The starting design was a 122-residue nanobody set against a helix and a neighbouring strand of large ribosomal subunit protein eL20, from an unclassified Candidatus Bathyarchaeota archaeon.

Target: MESSGSPSPRGGELSEVKLYRIKGEIRKPQLLEPMRFEKEIPATRLRDALEKIYCDLGSRHRAKRFQIKILEVEEIERGENL

Starting design: QVQLQESGGGSVQPGGSLTLSCAASGYSISDYNMGWFRQAPGKENEGVAAILLDGSLTTYADSVKGRFTISRDNAKDTVYLRMNSLKPEDTAIYYCASGQTTLLRRGKWDYWGQGTQVTVSS

Modelled complex:
Amino acid sequence: MESSGSPSPRGGELSEVKLYRIKGEIRKPQLLEPMRFEKEIPATRLRDALEKIYCDLGSRHRAKRFQIKILEVEEIERGENL
Amino acid sequence: QVQLQESGGGSVQPGGSLTLSCAASGYSISDYNMGWFRQAPGKENEGVAAILLDGSLTTYADSVKGRFTISRDNAKDTVYLRMNSLKPEDTAIYYCASGQTTLLRRGKWDYWGQGTQVTVSS
Repeated sequence: MESSGSPSPRGGELSEVKLYRIKGEIRKPQLLEPMRFEKEIPATRLRDALEKIYCDLGSRHRAKRFQIKILEVEEIERGENL
Repeated sequence: QVQLQESGGGSVQPGGSLTLSCAASGYSISDYNMGWFRQAPGKENEGVAAILLDGSLTTYADSVKGRFTISRDNAKDTVYLRMNSLKPEDTAIYYCASGQTTLLRRGKWDYWGQGTQVTVSS
């Protein structure tokens, strides 16, 4: 006998790695103009992609999280189609 | 399973205000971007507003900028659309959606509500 379980919306499935295009700006008080960035970040979830971008910009550009402004997020297919 | 349920629609005179709510159940919206879309009779579905999963970015269609405000309360799994200065051309069925994009046009929006009617007429 099995009992029916409740719905399992994300059931712990091993999600495929997706590609997220994230556009934004780094805004520091010393900069006359914001520094724009556009990165494609592989991740299984958007939350993880955002964390990767914050870590990367923090390491690469010494940008604090409050200095990073996300302007656009898109899940894109990996370059198989035009 | 994620379910989205809109409420707050109704009839209002031009210049009036309404606030739409969208309650999620079966999942936390904290992992999703949320959006509002609308479809008027005889028109294509139009993106109205979107908000990033942490609330740090909001995007609006040009037709509603300055009049509509999207917000979210992740603790209540609810997203809102405050609509001020309503015009007859805002008349439509409004849909809540969740997804992994902030694009109002042709983004991948994974879950959709059933819609709530907003009617603006004199």

Numbering is sequential along each chain, without an antibody scheme. The binder's CDR1 met target R47 on the helix, CDR2 covered a hydrophobic patch spanning helix and strand, and CDR3 paired with the strand backbone at target V73. All structures and binding effects described here were computed, not measured.

## Design 1: S30A and L103V

Binder S30 made a backbone hydrogen bond to target R47, and L103 lay against target E72 and E74. The S30A/L103V variant looked like a worse binder than the start in prediction and was dropped. The pose shifted and A30 had no lasting contact, while V103 kept both neighbours. Losing the bond to R47 may have contributed.

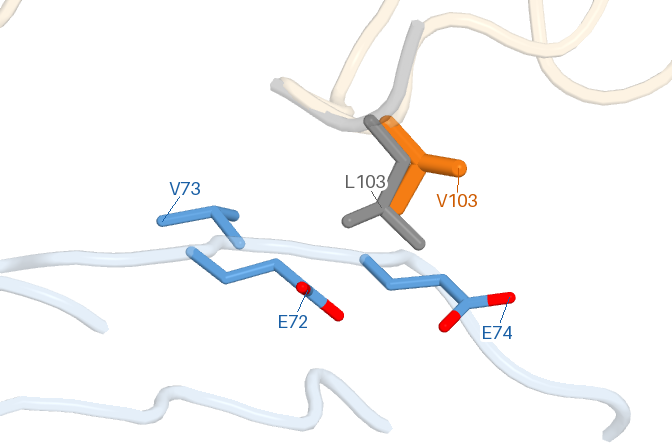
L103V beside target E72, V73 and E74, with the old binder laid onto the new pose (old side chain gray, new orange, target blue). Here and below, any dashes link polar atoms that lie close in one sampled model; the text counts only contacts that most of the models share.

## Design 2: L53H and D54N

Binder L53 rested on target L46, R47 and L50, while D54 only grazed target Y54. The prediction for L53H/D54N was greatly impaired binding, so the start was retained. No reliable pose emerged to explain this, though polar histidine plausibly suited the leucine-lined patch poorly.

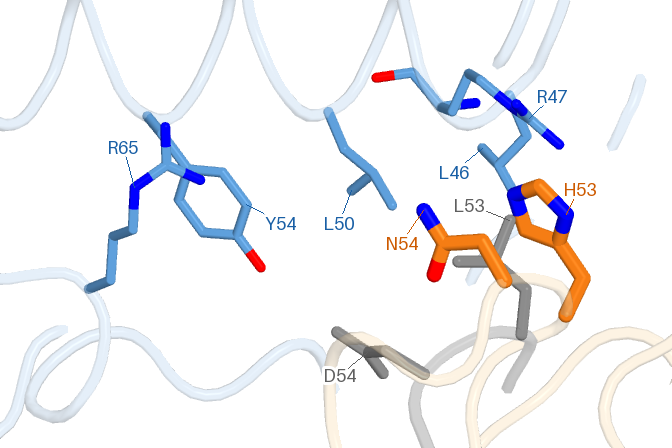
L53H and D54N with target L46, R47, L50, Y54 and R65.

## Design 3: L52D and T101Y

Binder L52 sat among target L50, I70 and V73, and T101 hydrogen-bonded to the V73 backbone. The binder bearing L52D/T101Y was predicted to engage far less tightly than the start and was discarded. Its placement was uncertain. Burying a carboxylate among hydrocarbons is costly, and tyrosine is much bulkier than threonine, so either mutation could have been responsible.

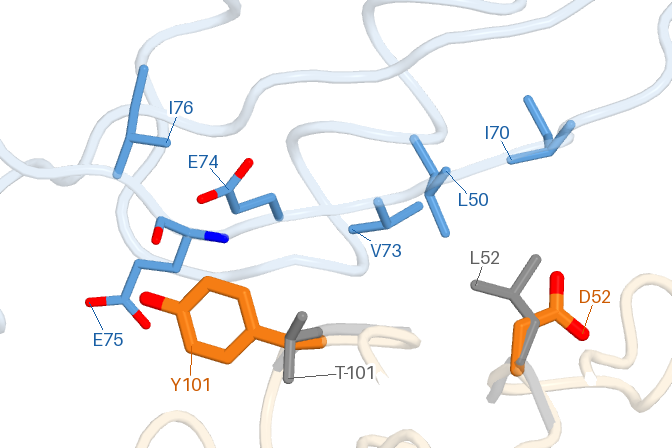
L52D and T101Y, laid onto the earlier pose, near target L50, I70 and V73 to I76.

## Design 4: Y27V and Q100N

Binder Y27 had no persistent contact, while Q100 brushed target Y20, L46 and V73 to E75. With Y27V/Q100N introduced, binding was predicted to improve, making this the best design so far. V27 remained off the interface, but N100 settled against Y20 and hydrogen-bonded to E75. The shorter amide probably fitted this site better, although the mutations were not tested separately.

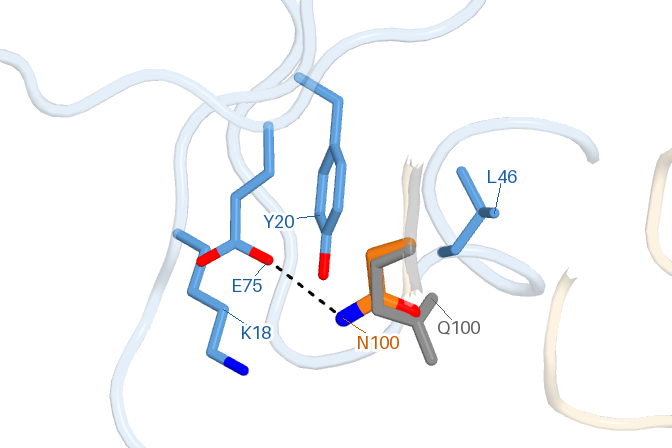
Q100N with target K18, Y20, L46 and E75.

## Design 5: S30T and D31K

Both binder residues held target R47, S30 through hydrogen bonding and D31 through a salt bridge. The S30T/D31K variant looked much worse in prediction than the best design so far and was set aside. T30 kept only the backbone bond, and K31 found no stable partner. Replacing an acid with a positive charge beside arginine was the likelier cause.

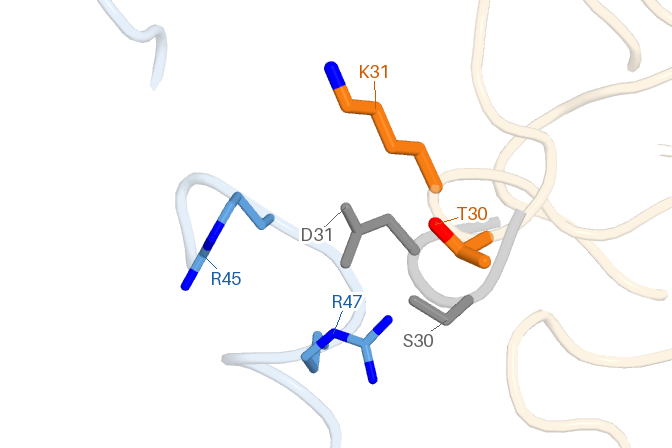
S30T and D31K with target R45 and R47.

## Design 6: L52I and L57F

Binder L52 contacted target I70 and V73, and L57 lay on target I70 and L71. Modelling of L52I/L57F indicated severely impaired binding, and both leucines stayed. I52 touched target L50 and I70 but no longer V73, while F57 kept the same neighbours. Both replacements were hydrophobic, suggesting that shape mattered too: isoleucine branches nearer the backbone, and phenylalanine is broad and rigid.

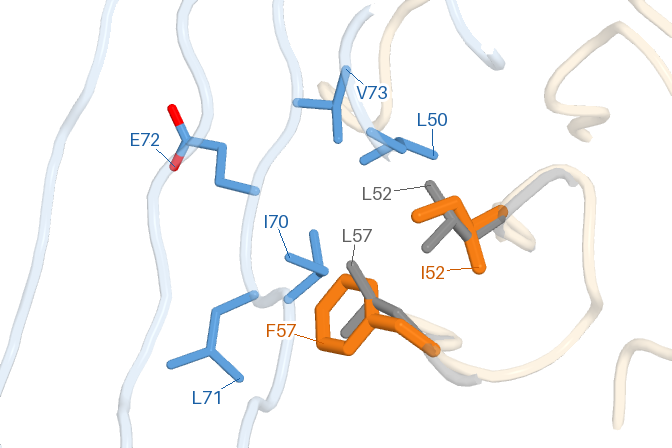
L52I and L57F with target L50 and I70 to V73.

## Design 7: N33S

Binder N33 made only glancing contact with target L46 and V73. The binder bearing N33S was predicted to engage more tightly and became the best design so far. S33 merely skimmed L46, while binder K108 newly leaned on target E74. The local contacts did not explain the gain, though a smaller residue may have let CDR3 settle differently.

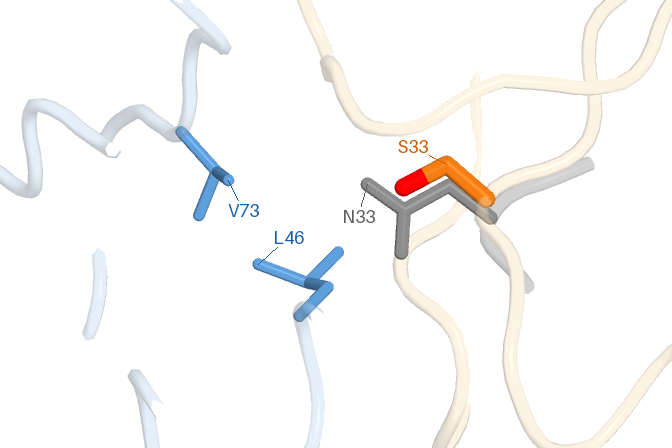
N33S with target L46 and V73.

## Design 8: T101Q and L103I

Binder T101 hydrogen-bonded to the backbone of target V73, and L103 rested on target E72 and E74. With T101Q/L103I, computed binding improved, and both mutations were carried forward. Q101 lay against E74 and bonded to the backbone of target E75, while I103 kept its predecessor's partners.

Binder K108 left E74, giving up a salt bridge there, to contact E75 and pair with target E77. Binder N100 gained contact with target L46 but lost a backbone bond to E75. Glutamine's longer reach may have encouraged this rearrangement, though isoleucine could also have contributed.

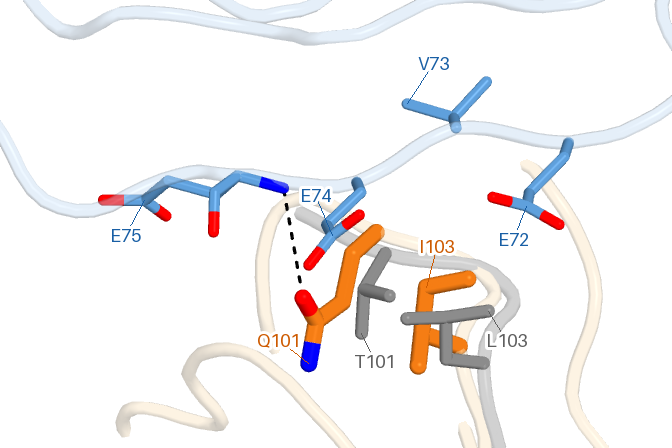
T101Q and L103I with target E72 to E75.

## Design 9: L57F and N100K

Binder L57 covered target I70 and L71, while N100 nestled against target Y20 and L46 and hydrogen-bonded to E75. The L57F/N100K variant was modelled as far worse than the best design so far and was dropped. F57 kept its neighbours, but K100 hardly reached the target. Binder Q101 lost its bond to E75, and K108 lost its packing there and its bridge to target E77. Lysine may have been too long despite the nearby acid, but L57F had also appeared in an earlier large loss.

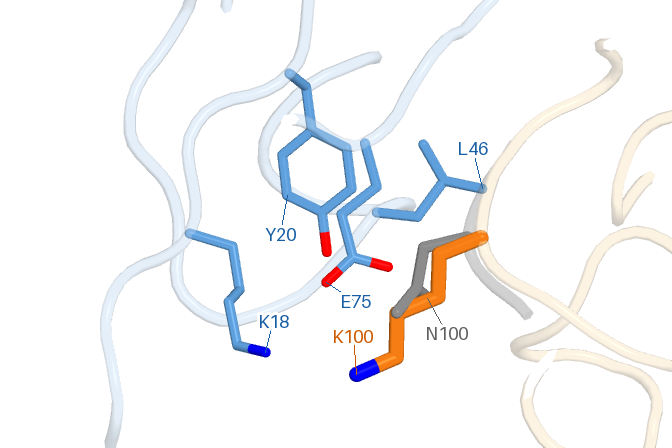
N100K with target K18, Y20, L46 and E75.

## Design 10: V27Y and S56T

Neither V27 nor S56 of the binder touched the target consistently. The prediction for V27Y/S56T was essentially unaltered binding, so neither was adopted. Y27 stayed uninvolved, and T56 made a backbone hydrogen bond to target K69. Restoring tyrosine at no evident cost suggested that Q100N had mattered more in design 4.

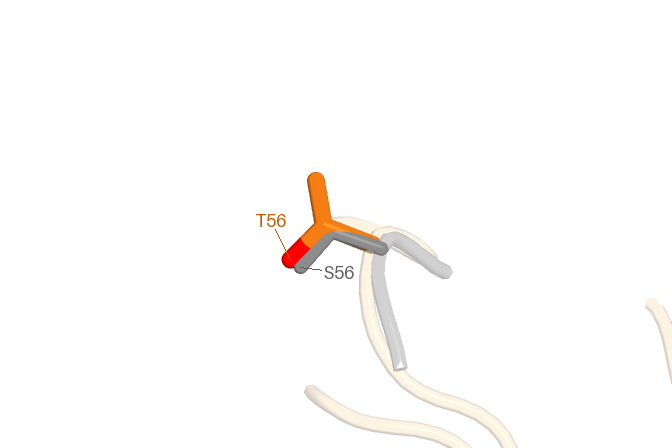
S56T, with no target residue near enough to draw.

## Design 11: S56T and D110S

Binder S56 lacked a regular partner, while D110 sat near the similarly charged target E75. The binder bearing S56T/D110S was predicted to engage about as tightly as the best design so far, which was retained. T56 again bonded to target K69, and S110 made no lasting contact. Adding that bond and removing an apparent repulsion brought no net benefit, perhaps because water competed with or screened these interactions.

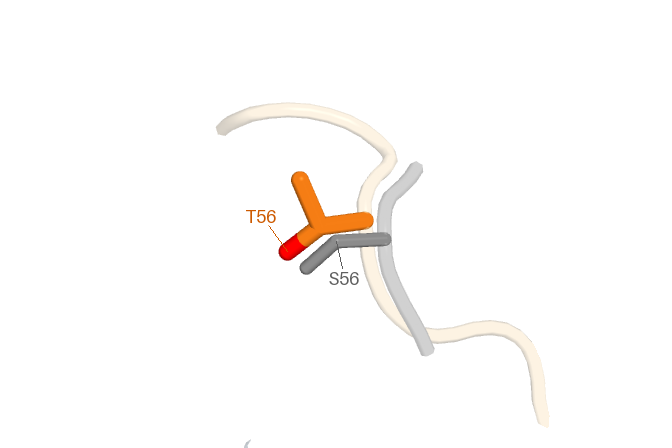
S56T, shown without target residues because none lay close enough.

## Design 12: L57P and Q101T

Binder L57 lay on target I70 and L71, and Q101 contacted target E74 and the E75 backbone. With L57P/Q101T introduced, binding was expected to weaken, and the pair was rejected. P57 traded hydrophobic contact for a backbone bond to target K69, and binder L52 left target L50. T101 returned to target V73, and binder K108 swung from target E75 and E77 back to E74. This supported a link between positions 101 and 108, although either loop could have caused the loss.

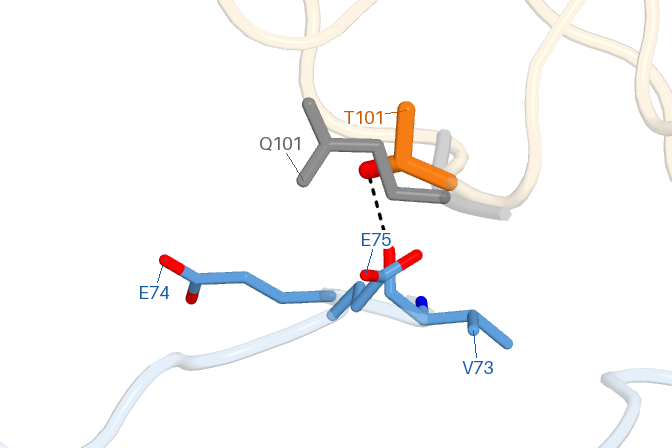
Q101T with target V73, E74 and E75.

## Design 13: N100M

Binder N100 touched target Y20 and L46 and hydrogen-bonded to E75. In prediction, the N100M variant looked worse than the best design so far, so asparagine stayed. Methionine preserved the packing but not the hydrogen bond. As a lone mutation, it gave good reason to infer that the polar link to E75 mattered.

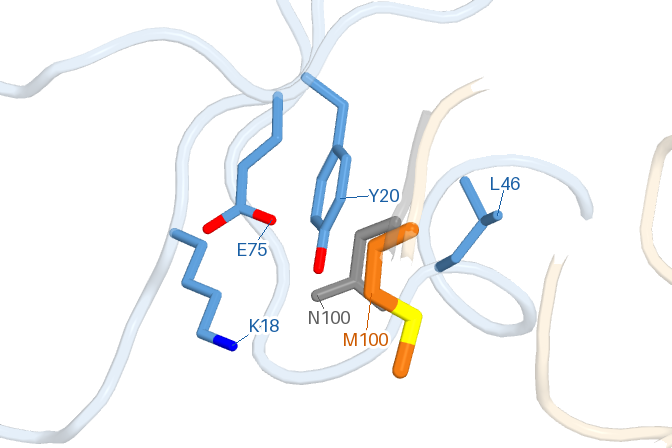
N100M with target K18, Y20, L46 and E75.

## Design 14: S30G and L52G

Binder S30 made a backbone bond to target R47, and L52 rested on target L50 and V73. Modelling of S30G/L52G gave greatly impaired binding, and neither was kept. G30 preserved the bond, whereas G52 lost contact. Stripping away the leucine side chain was the likelier cause, though glycines could also have loosened both loops.

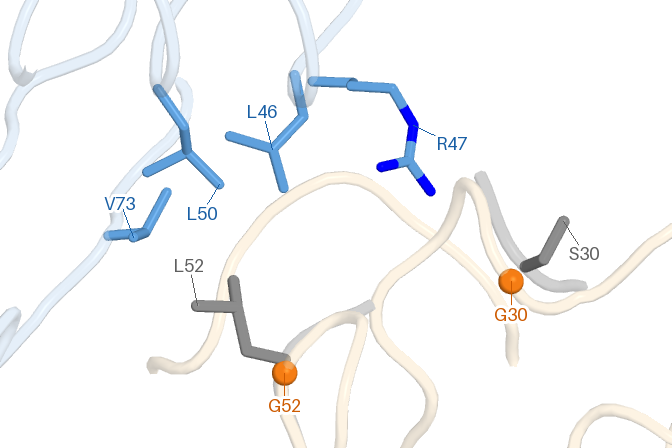
S30G and L52G with target L46, R47, L50 and V73.

## Design 15: D31N and L53Y

Binder D31 formed a salt bridge with target R47, and L53 lay across target L46, R47 and L50. The binder bearing D31N/L53Y was predicted to engage less tightly and was set aside. N31 offered R47 only a neutral hydrogen bond. Y53 kept the helix contacts, but binder L52 lost target V73 and binder N100 lost L46. Both the missing charge and displacement by the larger ring were plausible causes.

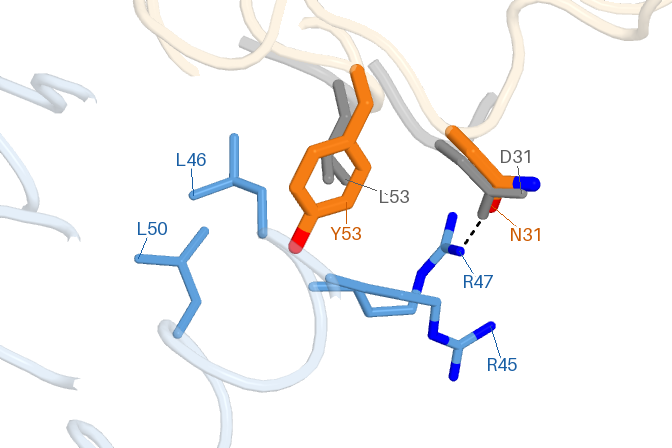
D31N and L53Y with target R45, L46, R47 and L50.

## Design 16: L52A and L53Y

Binder L52 spanned target L50 and V73, beside L53 on target L46, R47 and L50. With L52A/L53Y, computed binding weakened sharply, leaving the best design so far unchanged. A52 fell out of contact, Y53 stayed on the helix, and binder N100 lost both L46 and its hydrogen bond to target E75. Alanine, like glycine, was probably too short for the patch, though tyrosine may have added to the cost.

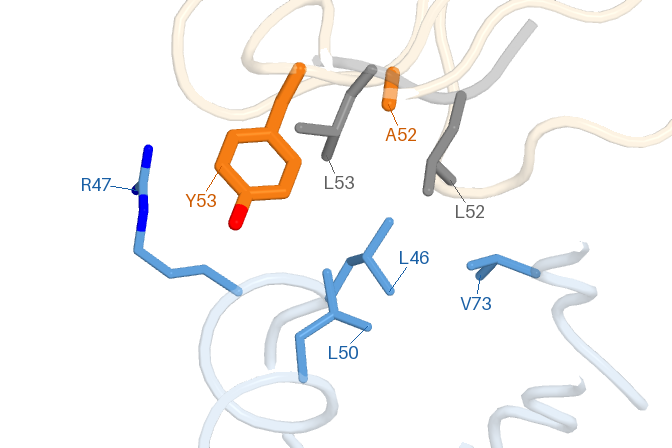
L52A and L53Y with target L46, R47, L50 and V73.

## The final design and the target's preferences

Design 8 was the best overall, carrying Y27V, N33S, Q100N, T101Q and L103I. It was predicted to bind far better than the start, with a confidently modelled interface.

Final design: QVQLQESGGGSVQPGGSLTLSCAASGVSISDYSMGWFRQAPGKENEGVAAILLDGSLTTYADSVKGRFTISRDNAKDTVYLRMNSLKPEDTAIYYCASGNQTILRRGKWDYWGQGTQVTVSS

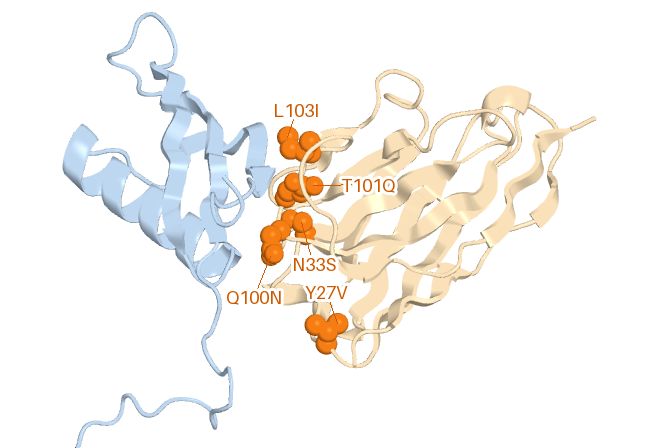
The final complex, with the target pale blue, the binder pale orange and side chains that differ from the start as orange spheres.

Around the target's helix, the predictions favored an acid at binder position 31 to pair with R47, supported by a backbone bond from S30. They favored leucines at binder positions 52, 53 and 57 over the hydrophobic surface of target L46, L50, I70, L71 and V73, and serine over asparagine at binder position 33.

Along the acidic strand, they favored a short amide at binder position 100, able both to touch target Y20 and to bond to E75, together with the Q101/I103 pair. Binder T102 bonded to the target V73 backbone and binder K108 bridged to target E75 and E77, though neither was varied.

The predictions disfavored designs that removed or reversed the charge at binder position 31, shrank, charged or reshaped L52, put rings at 53 or 57, or placed a long side chain at 100. Most of these mutations came in pairs, so their individual costs remained inferences.